The site on this oxidoreductase poses a mixed chemical problem. Aromatic and aliphatic side chains lie among aspartates, asparagines and serines, on a surface made of helices, loops and a short strand. A binder has to cover the nonpolar groups without stranding their polar neighbours away from water or a hydrogen-bond partner.

Target sequence: MTKIWKEGGFVNDDPWVVETEEVKAGSNEKAILGLDAFLEQAAGGASGLGVLIAPADDVTRLAPHLDRIALVALGFPAFNDGRAFSHASLLRSRLGFEGEVRAVGDVLIDQIPLMLRCGVDSFAVTNATAIKMLSEGRLPGIANHYQPTAKPSTDAKSYSWRRVS

The binder is a 120-residue nanobody, initially without a reliably predicted binding orientation.

Starting sequence: EVQLVESGGGVVQPGGSLRLSCAASGFTFKYSPMYWYRQAAGIERELIAAILDPDLYFYVDSVKGRFTISRDNSENTMYLQMNSLRAEDTGLYYCATVARRGGKPSKYYWGQGTLVTVSS

All structures here, and all gains, losses or unchanged results, are computed estimates rather than measurements. Numbering runs sequentially along each chain, not by an antibody scheme. Each mutant is made from and compared with the incumbent, the best design so far.

## Mutant 1: positions 31 and 55

Editing tyrosine 31 to glutamate in CDR1 and aspartate 55 to glutamate in CDR2 lowers predicted affinity. One edit trades an aromatic ring for a negative charge, and the other lengthens an acidic side chain. Neither design docks reliably, so contacts cannot explain the loss.

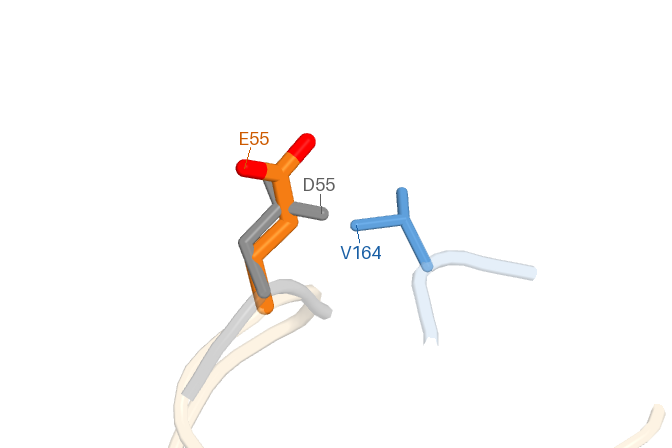
Aspartate 55 to glutamate near target Val164, with the old binder laid onto the new pose, the old side chain gray, the new one orange and the target blue. Throughout, dashed lines are the polar contacts of just the one model drawn; the text goes by what most predictions agree on, which may be fewer bonds.

## Mutant 2: positions 98 and 108

With valine 98 to isoleucine and tyrosine 108 to lysine, both in CDR3, the nanobody is a poorer predicted binder. A branched side chain grows and a ring gives way to a flexible cation, but the orientation remains too uncertain to suggest a cause.

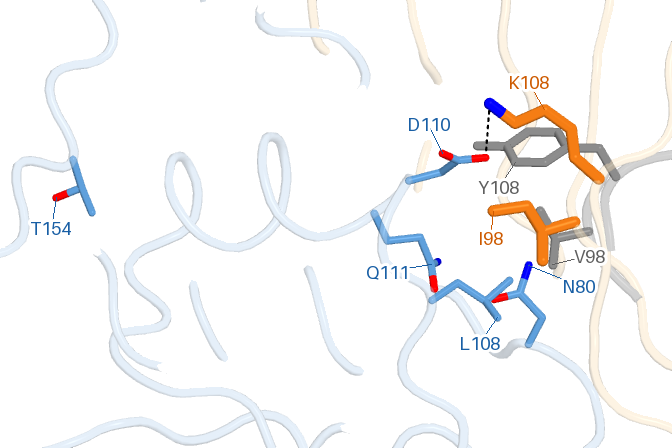
Valine 98 to isoleucine and tyrosine 108 to lysine, with target Asn80, Leu108, Asp110 and Gln111.

## Mutant 3: positions 32 and 53

Combining serine 32 to arginine in CDR1 with aspartate 53 to glutamate in CDR2 is expected to give a weaker binder. Both new side chains are longer and more flexible. There are again no dependable contacts to interpret.

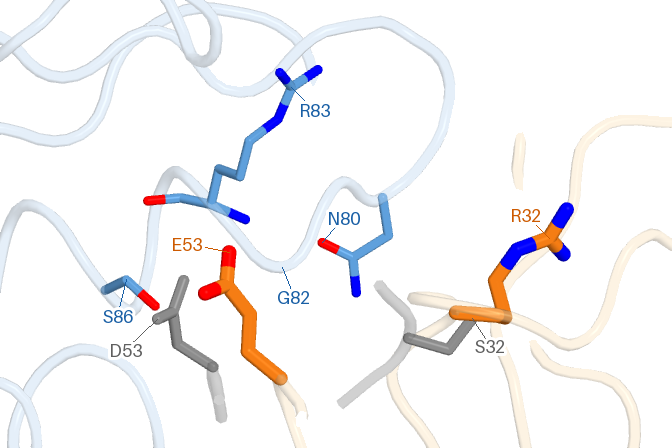
Serine 32 to arginine and aspartate 53 to glutamate, with target Asn80, Gly82, Arg83 and Ser86.

## Mutant 4: positions 58 and 106

After phenylalanine 58 to valine in CDR2 and serine 106 to valine in CDR3, predicted affinity is lower. The binder gives up a ring and a hydroxyl, and its placement is still unresolved. The starting design remains the incumbent.

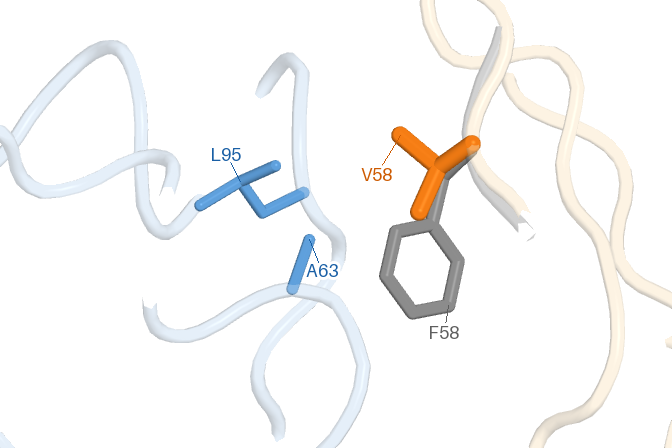
Phenylalanine 58 to valine near target Ala63 and Leu95, with the old binder laid onto the new pose.

## Mutant 5: positions 33 and 107

With proline 33 to alanine in CDR1 and lysine 107 to serine in CDR3, the modelled interface improves. A defined pose emerges in which the backbone of binder Ala33 hydrogen-bonds with target Asn80, including its main chain. Binder Ser107 makes no consistent contact.

Alanine has the backbone NH that proline lacks, which plausibly allows this pairing, although removing the lysine may also help. Both edits carry forward.

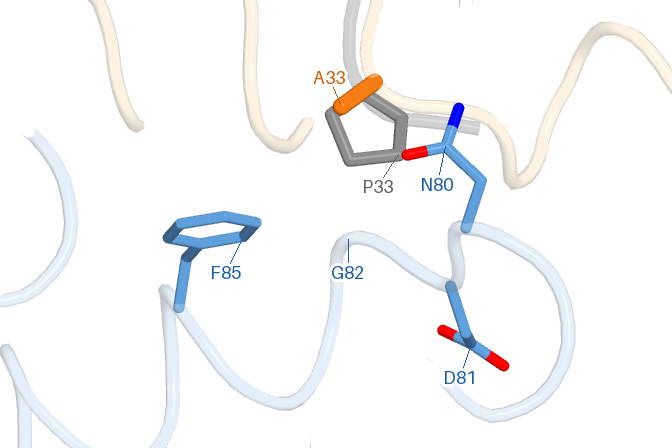
Proline 33 to alanine, with target Asn80, Asp81, Gly82 and Phe85.

## Mutant 6: positions 57, 106 and 108

Tyrosine 57 to proline in CDR2, with serine 106 to leucine and tyrosine 108 to asparagine in CDR3, yields a far poorer predicted binder. In the incumbent, Ser106 hydrogen-bonds to target Asp106 and rests against target Leu108, while binder Tyr108 lies against target Asp110.

The mutant no longer docks reliably. Loss of the serine hydroxyl or the ring at 108 could be responsible. Binder Tyr57 has no persistent contact, but proline there could distort CDR2.

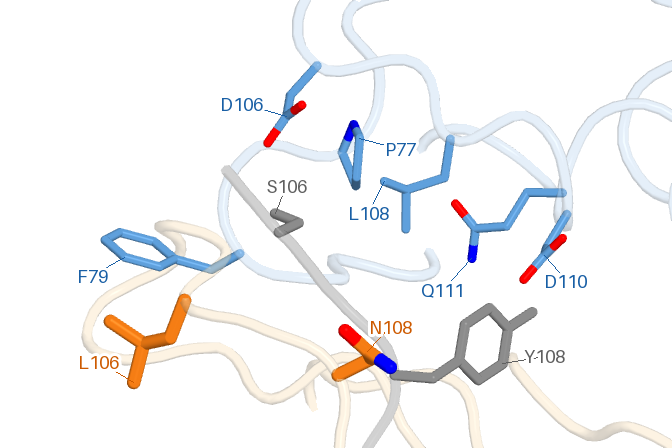
Serine 106 to leucine and tyrosine 108 to asparagine, laid onto the earlier pose near target Phe79, Asp106, Leu108 and Asp110.

## Mutant 7: positions 32 and 57

Editing serine 32 to alanine in CDR1 and tyrosine 57 to threonine in CDR2 makes predicted affinity much higher. Local contacts explain little. Binder residue 32 only grazes target Asn80 before and after, now brushing Gly82 too, and binder residue 57 holds no steady contact in either form.

The nanobody shifts, however, bringing its Phe27 and Ala99 against target Phe79 and its Val98 against target Gln111. Binder Ser106 gives up its hydrogen bond to target Asp106 and bonds to Asp110 instead. The smaller side chains may permit this reseating, though their separate shares are unknown. Both edits are kept.

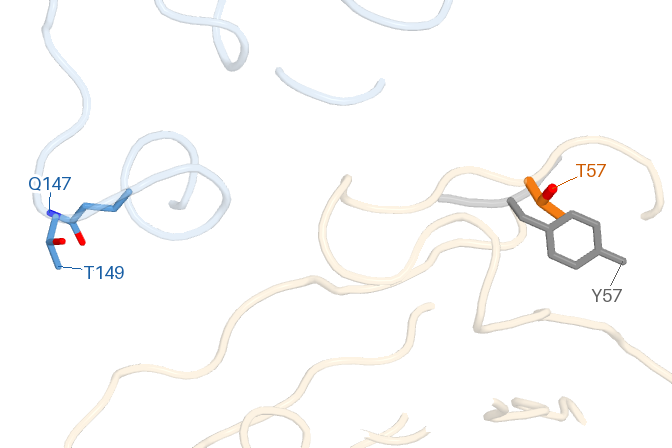
Tyrosine 57 to threonine, with target Gln147 and Thr149.

## Mutant 8: positions 99 and 108

With alanine 99 to aspartate and tyrosine 108 to arginine in CDR3, the modelled interface deteriorates sharply. The incumbent's Ala99 touches target Phe79 and its Tyr108 touches target Asp110, whereas the mutant has no dependable pose. A carboxylate probably suits the phenyl ring poorly, and any attraction between arginine and target Asp110 appears insufficient to rescue the pair.

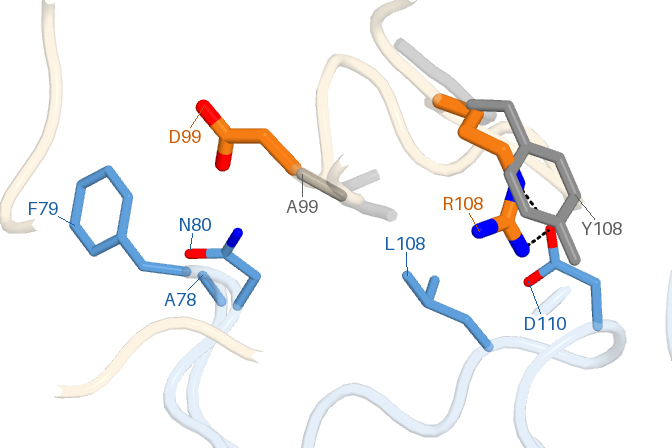
Alanine 99 to aspartate and tyrosine 108 to arginine, with target Phe79, Asn80, Leu108 and Asp110.

## Mutant 9: positions 31 and 106

The mutant carrying tyrosine 31 to valine in CDR1 and serine 106 to arginine in CDR3 is expected to be a much weaker binder. Val31 retains the main-chain bond with target Gly82 and the contact with Arg83, and also meets Asp81. Binder Arg106 leaves target Asp110, the serine's hydrogen-bond partner, to touch Ala78 and bond with Asp106.

The binder gains packing through Ala99, Arg100 and Tyr108, but its Pro105 parts from target Thr129. The new contacts apparently fail to offset the altered CDR3 seating or the missing ring at 31.

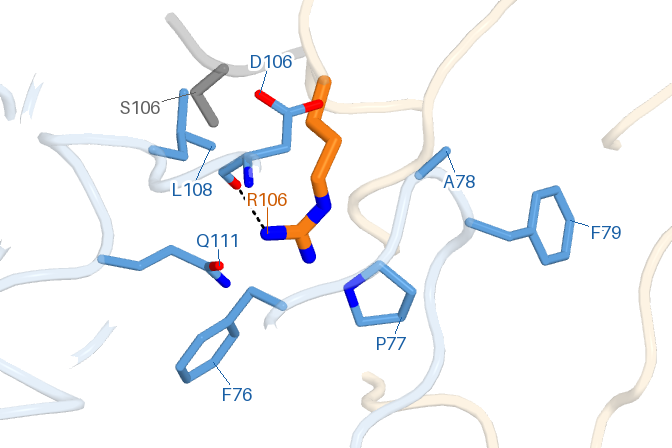
Serine 106 to arginine near target Ala78, Phe79, Asp106 and Leu108, with the old binder laid onto the new pose.

## Mutant 10: positions 31, 99 and 104

Tyrosine 31 to phenylalanine in CDR1, with alanine 99 to glycine and lysine 104 to glutamate in CDR3, gives a better predicted binder. Phe31 preserves the contacts with target Gly82 and Arg83 without a hydroxyl. Binder Gly99 only skims target Phe79 and Leu108, giving up alanine's packing on the ring. Binder Glu104 hydrogen-bonds through its backbone to target Asn127, which the lysine scarcely reaches.

Nearby, binder Pro105 gains a main-chain bond with target Ile109, while binder Ser106 settles against target Leu108 and bonds to the Asp110 backbone. Glycine's flexibility or the charge reversal may let CDR3 fit more closely, but no edit is tested alone. All three carry forward.

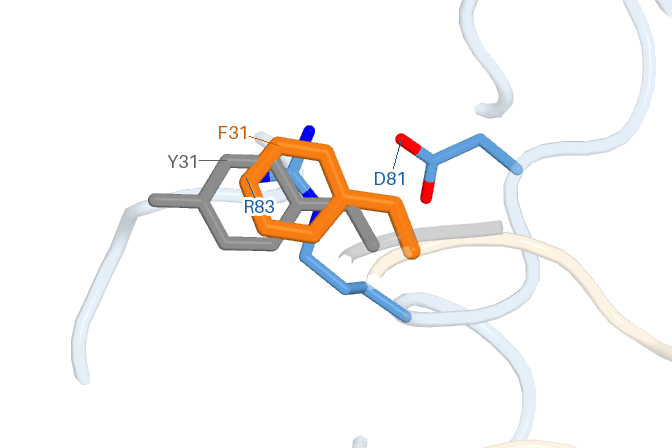
Tyrosine 31 to phenylalanine, with target Asp81 and Arg83.

## Mutant 11: positions 27 and 104

After phenylalanine 27 to glutamine in CDR1 and glutamate 104 to arginine in CDR3, predicted affinity is much lower. Neither new residue stays in contact, so the ring packing on target Phe79 and the bond from 104 to target Asn127 disappear. The pose moves, and binder Val2 also leaves Phe79, while binder Val98 and Arg100 lose their respective holds on target Gln111 and Val107. A polar amide is probably a poor substitute in the nonpolar cluster, though the arginine may contribute.

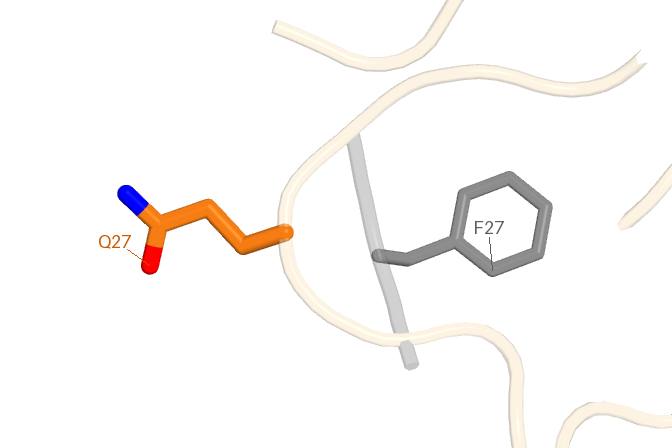
Phenylalanine 27 to glutamine, with the old binder laid onto the new pose and no target residue near enough to draw.

## Mutant 12: positions 99, 104 and 107

The CDR3 edits glycine 99 to tyrosine, glutamate 104 to leucine and serine 107 to glutamine produce a far poorer predicted binder. Tyr99 lies against target Phe79, but the binder shifts and its Val2 and Phe27 lose that ring. Binder Leu104 lacks the bond to target Asn127, and binder Gln107 lacks serine's faint contact with target Asp110. The bulky tyrosine may displace better partners of Phe79, although the other edits confound this reading.

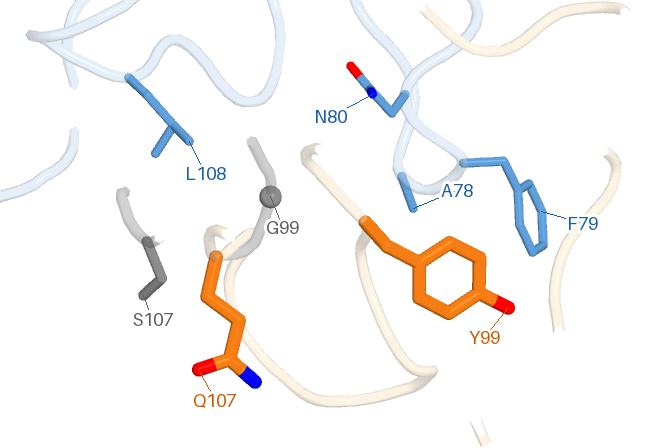
Glycine 99 to tyrosine and serine 107 to glutamine, with target Ala78, Phe79, Asn80 and Leu108.

## Mutant 13: positions 56 and 100

With leucine 56 to histidine in CDR2 and arginine 100 to glycine in CDR3, the modelled interface deteriorates greatly. His56 keeps leucine's contact with target Ser89 but exchanges Phe85 for Cys118. The incumbent's Arg100 forms a salt bridge with target Asp106, bonds to the Val107 backbone and lies along Leu108, whereas glycine merely brushes target Ala78 and Phe79.

In the shifted pose, binder Tyr37 bonds to target Asp110, but binder Gly103 and Glu104 release target Asn127. Both the missing charge pair and the reduced nonpolar packing are plausible causes.

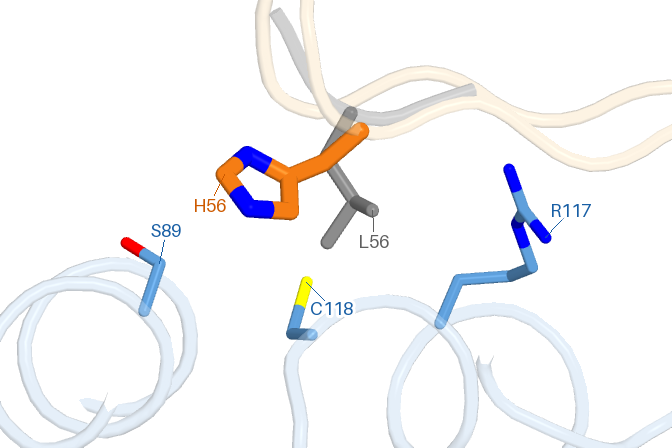
Leucine 56 to histidine near target Ser89, Arg117 and Cys118, with the old binder laid onto the new pose.

## Mutant 14: positions 100, 105 and 106

Arginine 100 to leucine, proline 105 to threonine and serine 106 to asparagine, all in CDR3, are expected to make a weaker binder. Leu100 still touches target Leu108 but cannot reproduce arginine's polar bonds. Binder Thr105 meets target Asn127, losing proline's main-chain bond with Ile109 and its fit against Ile109, Thr129 and Ala130. Binder Asn106 touches target Asp110 without bonding to it. Contact alone seems not to replace the loop's specific polar pairings.

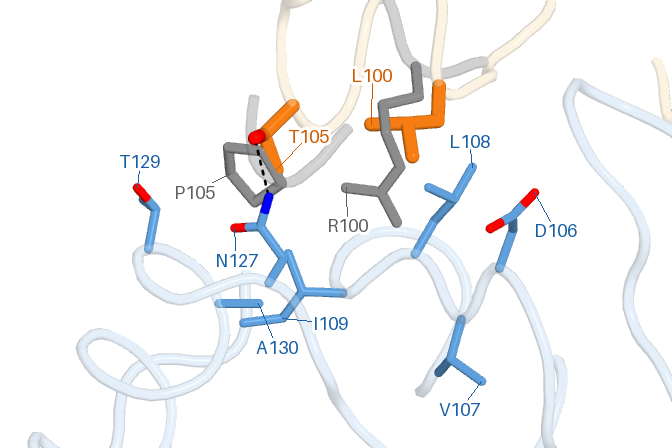
Arginine 100 to leucine and proline 105 to threonine, with target Asp106, Leu108, Ile109, Asn127 and Thr129.

## Mutant 15: positions 58 and 106

Editing phenylalanine 58 to tyrosine in CDR2 and serine 106 to phenylalanine in CDR3 lowers predicted affinity. Tyr58 keeps target Leu114 but trades Tyr159 and Trp161 for Arg117. Binder Phe106 lies against target Asp106 and Leu108, without serine's bonds to Asp110.

As the pose shifts, binder Tyr108 bonds to target Asp110, but binder Arg100 parts from target Val107 and Leu108. The added hydroxyl may suit the aromatic patch poorly, or the ring at 106 may unseat CDR3. The incumbent stands.

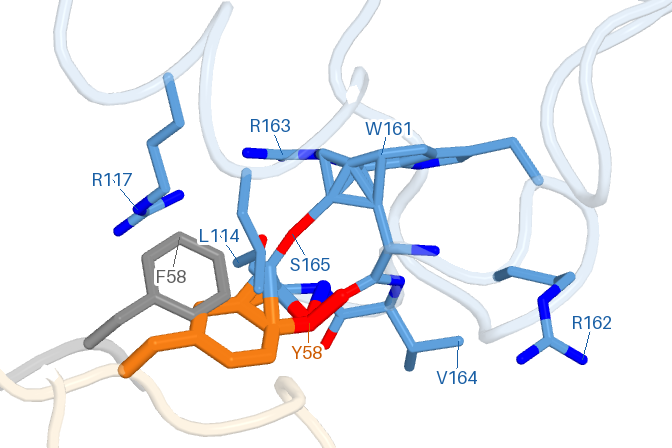
Phenylalanine 58 to tyrosine, with target Leu114, Arg117 and Trp161.

## The final design and the target's preferences

Mutant 10 is the best design overall, a far better predicted binder than the start, with a confidently modelled interface. It carries tyrosine 31 to phenylalanine, serine 32 to alanine, proline 33 to alanine, tyrosine 57 to threonine, alanine 99 to glycine, lysine 104 to glutamate and lysine 107 to serine.

Final sequence: EVQLVESGGGVVQPGGSLRLSCAASGFTFKFAAMYWYRQAAGIERELIAAILDPDLTFYVDSVKGRFTISRDNSENTMYLQMNSLRAEDTGLYYCATVGRRGGEPSSYYWGQGTLVTVSS

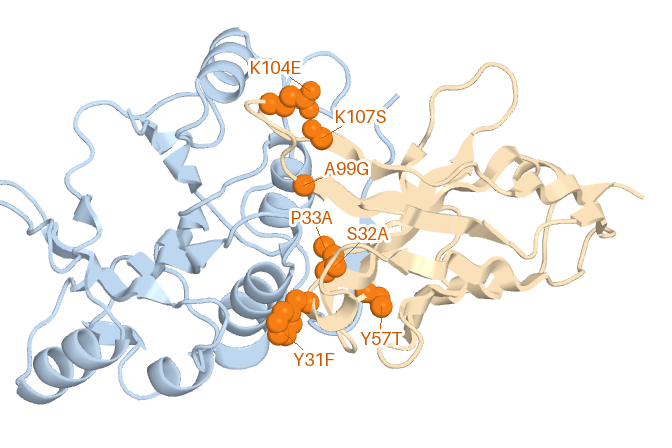
The final complex, with the target pale blue, the binder pale orange and side chains that differ from the start as orange spheres.

Because edits always come in groups, preferences at single positions are inferences. Around target Phe79 to Arg83, the predictions favor backbone pairing from binder positions 31 and 33, with an aromatic residue at 31 and small residues at 32 and 33. They also favor nonpolar cover for target Phe79 from binder Val2, Phe27 and Tyr109, with position 99 kept small.

The target's hydrophobic surface of Phe85, Leu114, Tyr159 and Trp161 is met by the binder's aromatic and aliphatic Tyr35, Leu47, Leu52, Leu56, Phe58 and Val60. Binder Asp53 and Thr97 add hydrogen bonds to target Ser86 and Asn80, respectively.

In CDR3, the predictions favor arginine at 100 for target Asp106, proline at 105 against target Ile109, and serine at 106 and tyrosine at 108 beside target Asp110. Glutamate is favored at 104, although its bond to target Asn127 comes from the backbone.

The predictions weigh against proline at binder position 33, polar replacements in the nonpolar clusters, bulk or charge at 99, removal of the arginine at 100 or the ring at 108, and every larger substitute tried for the serine at 106.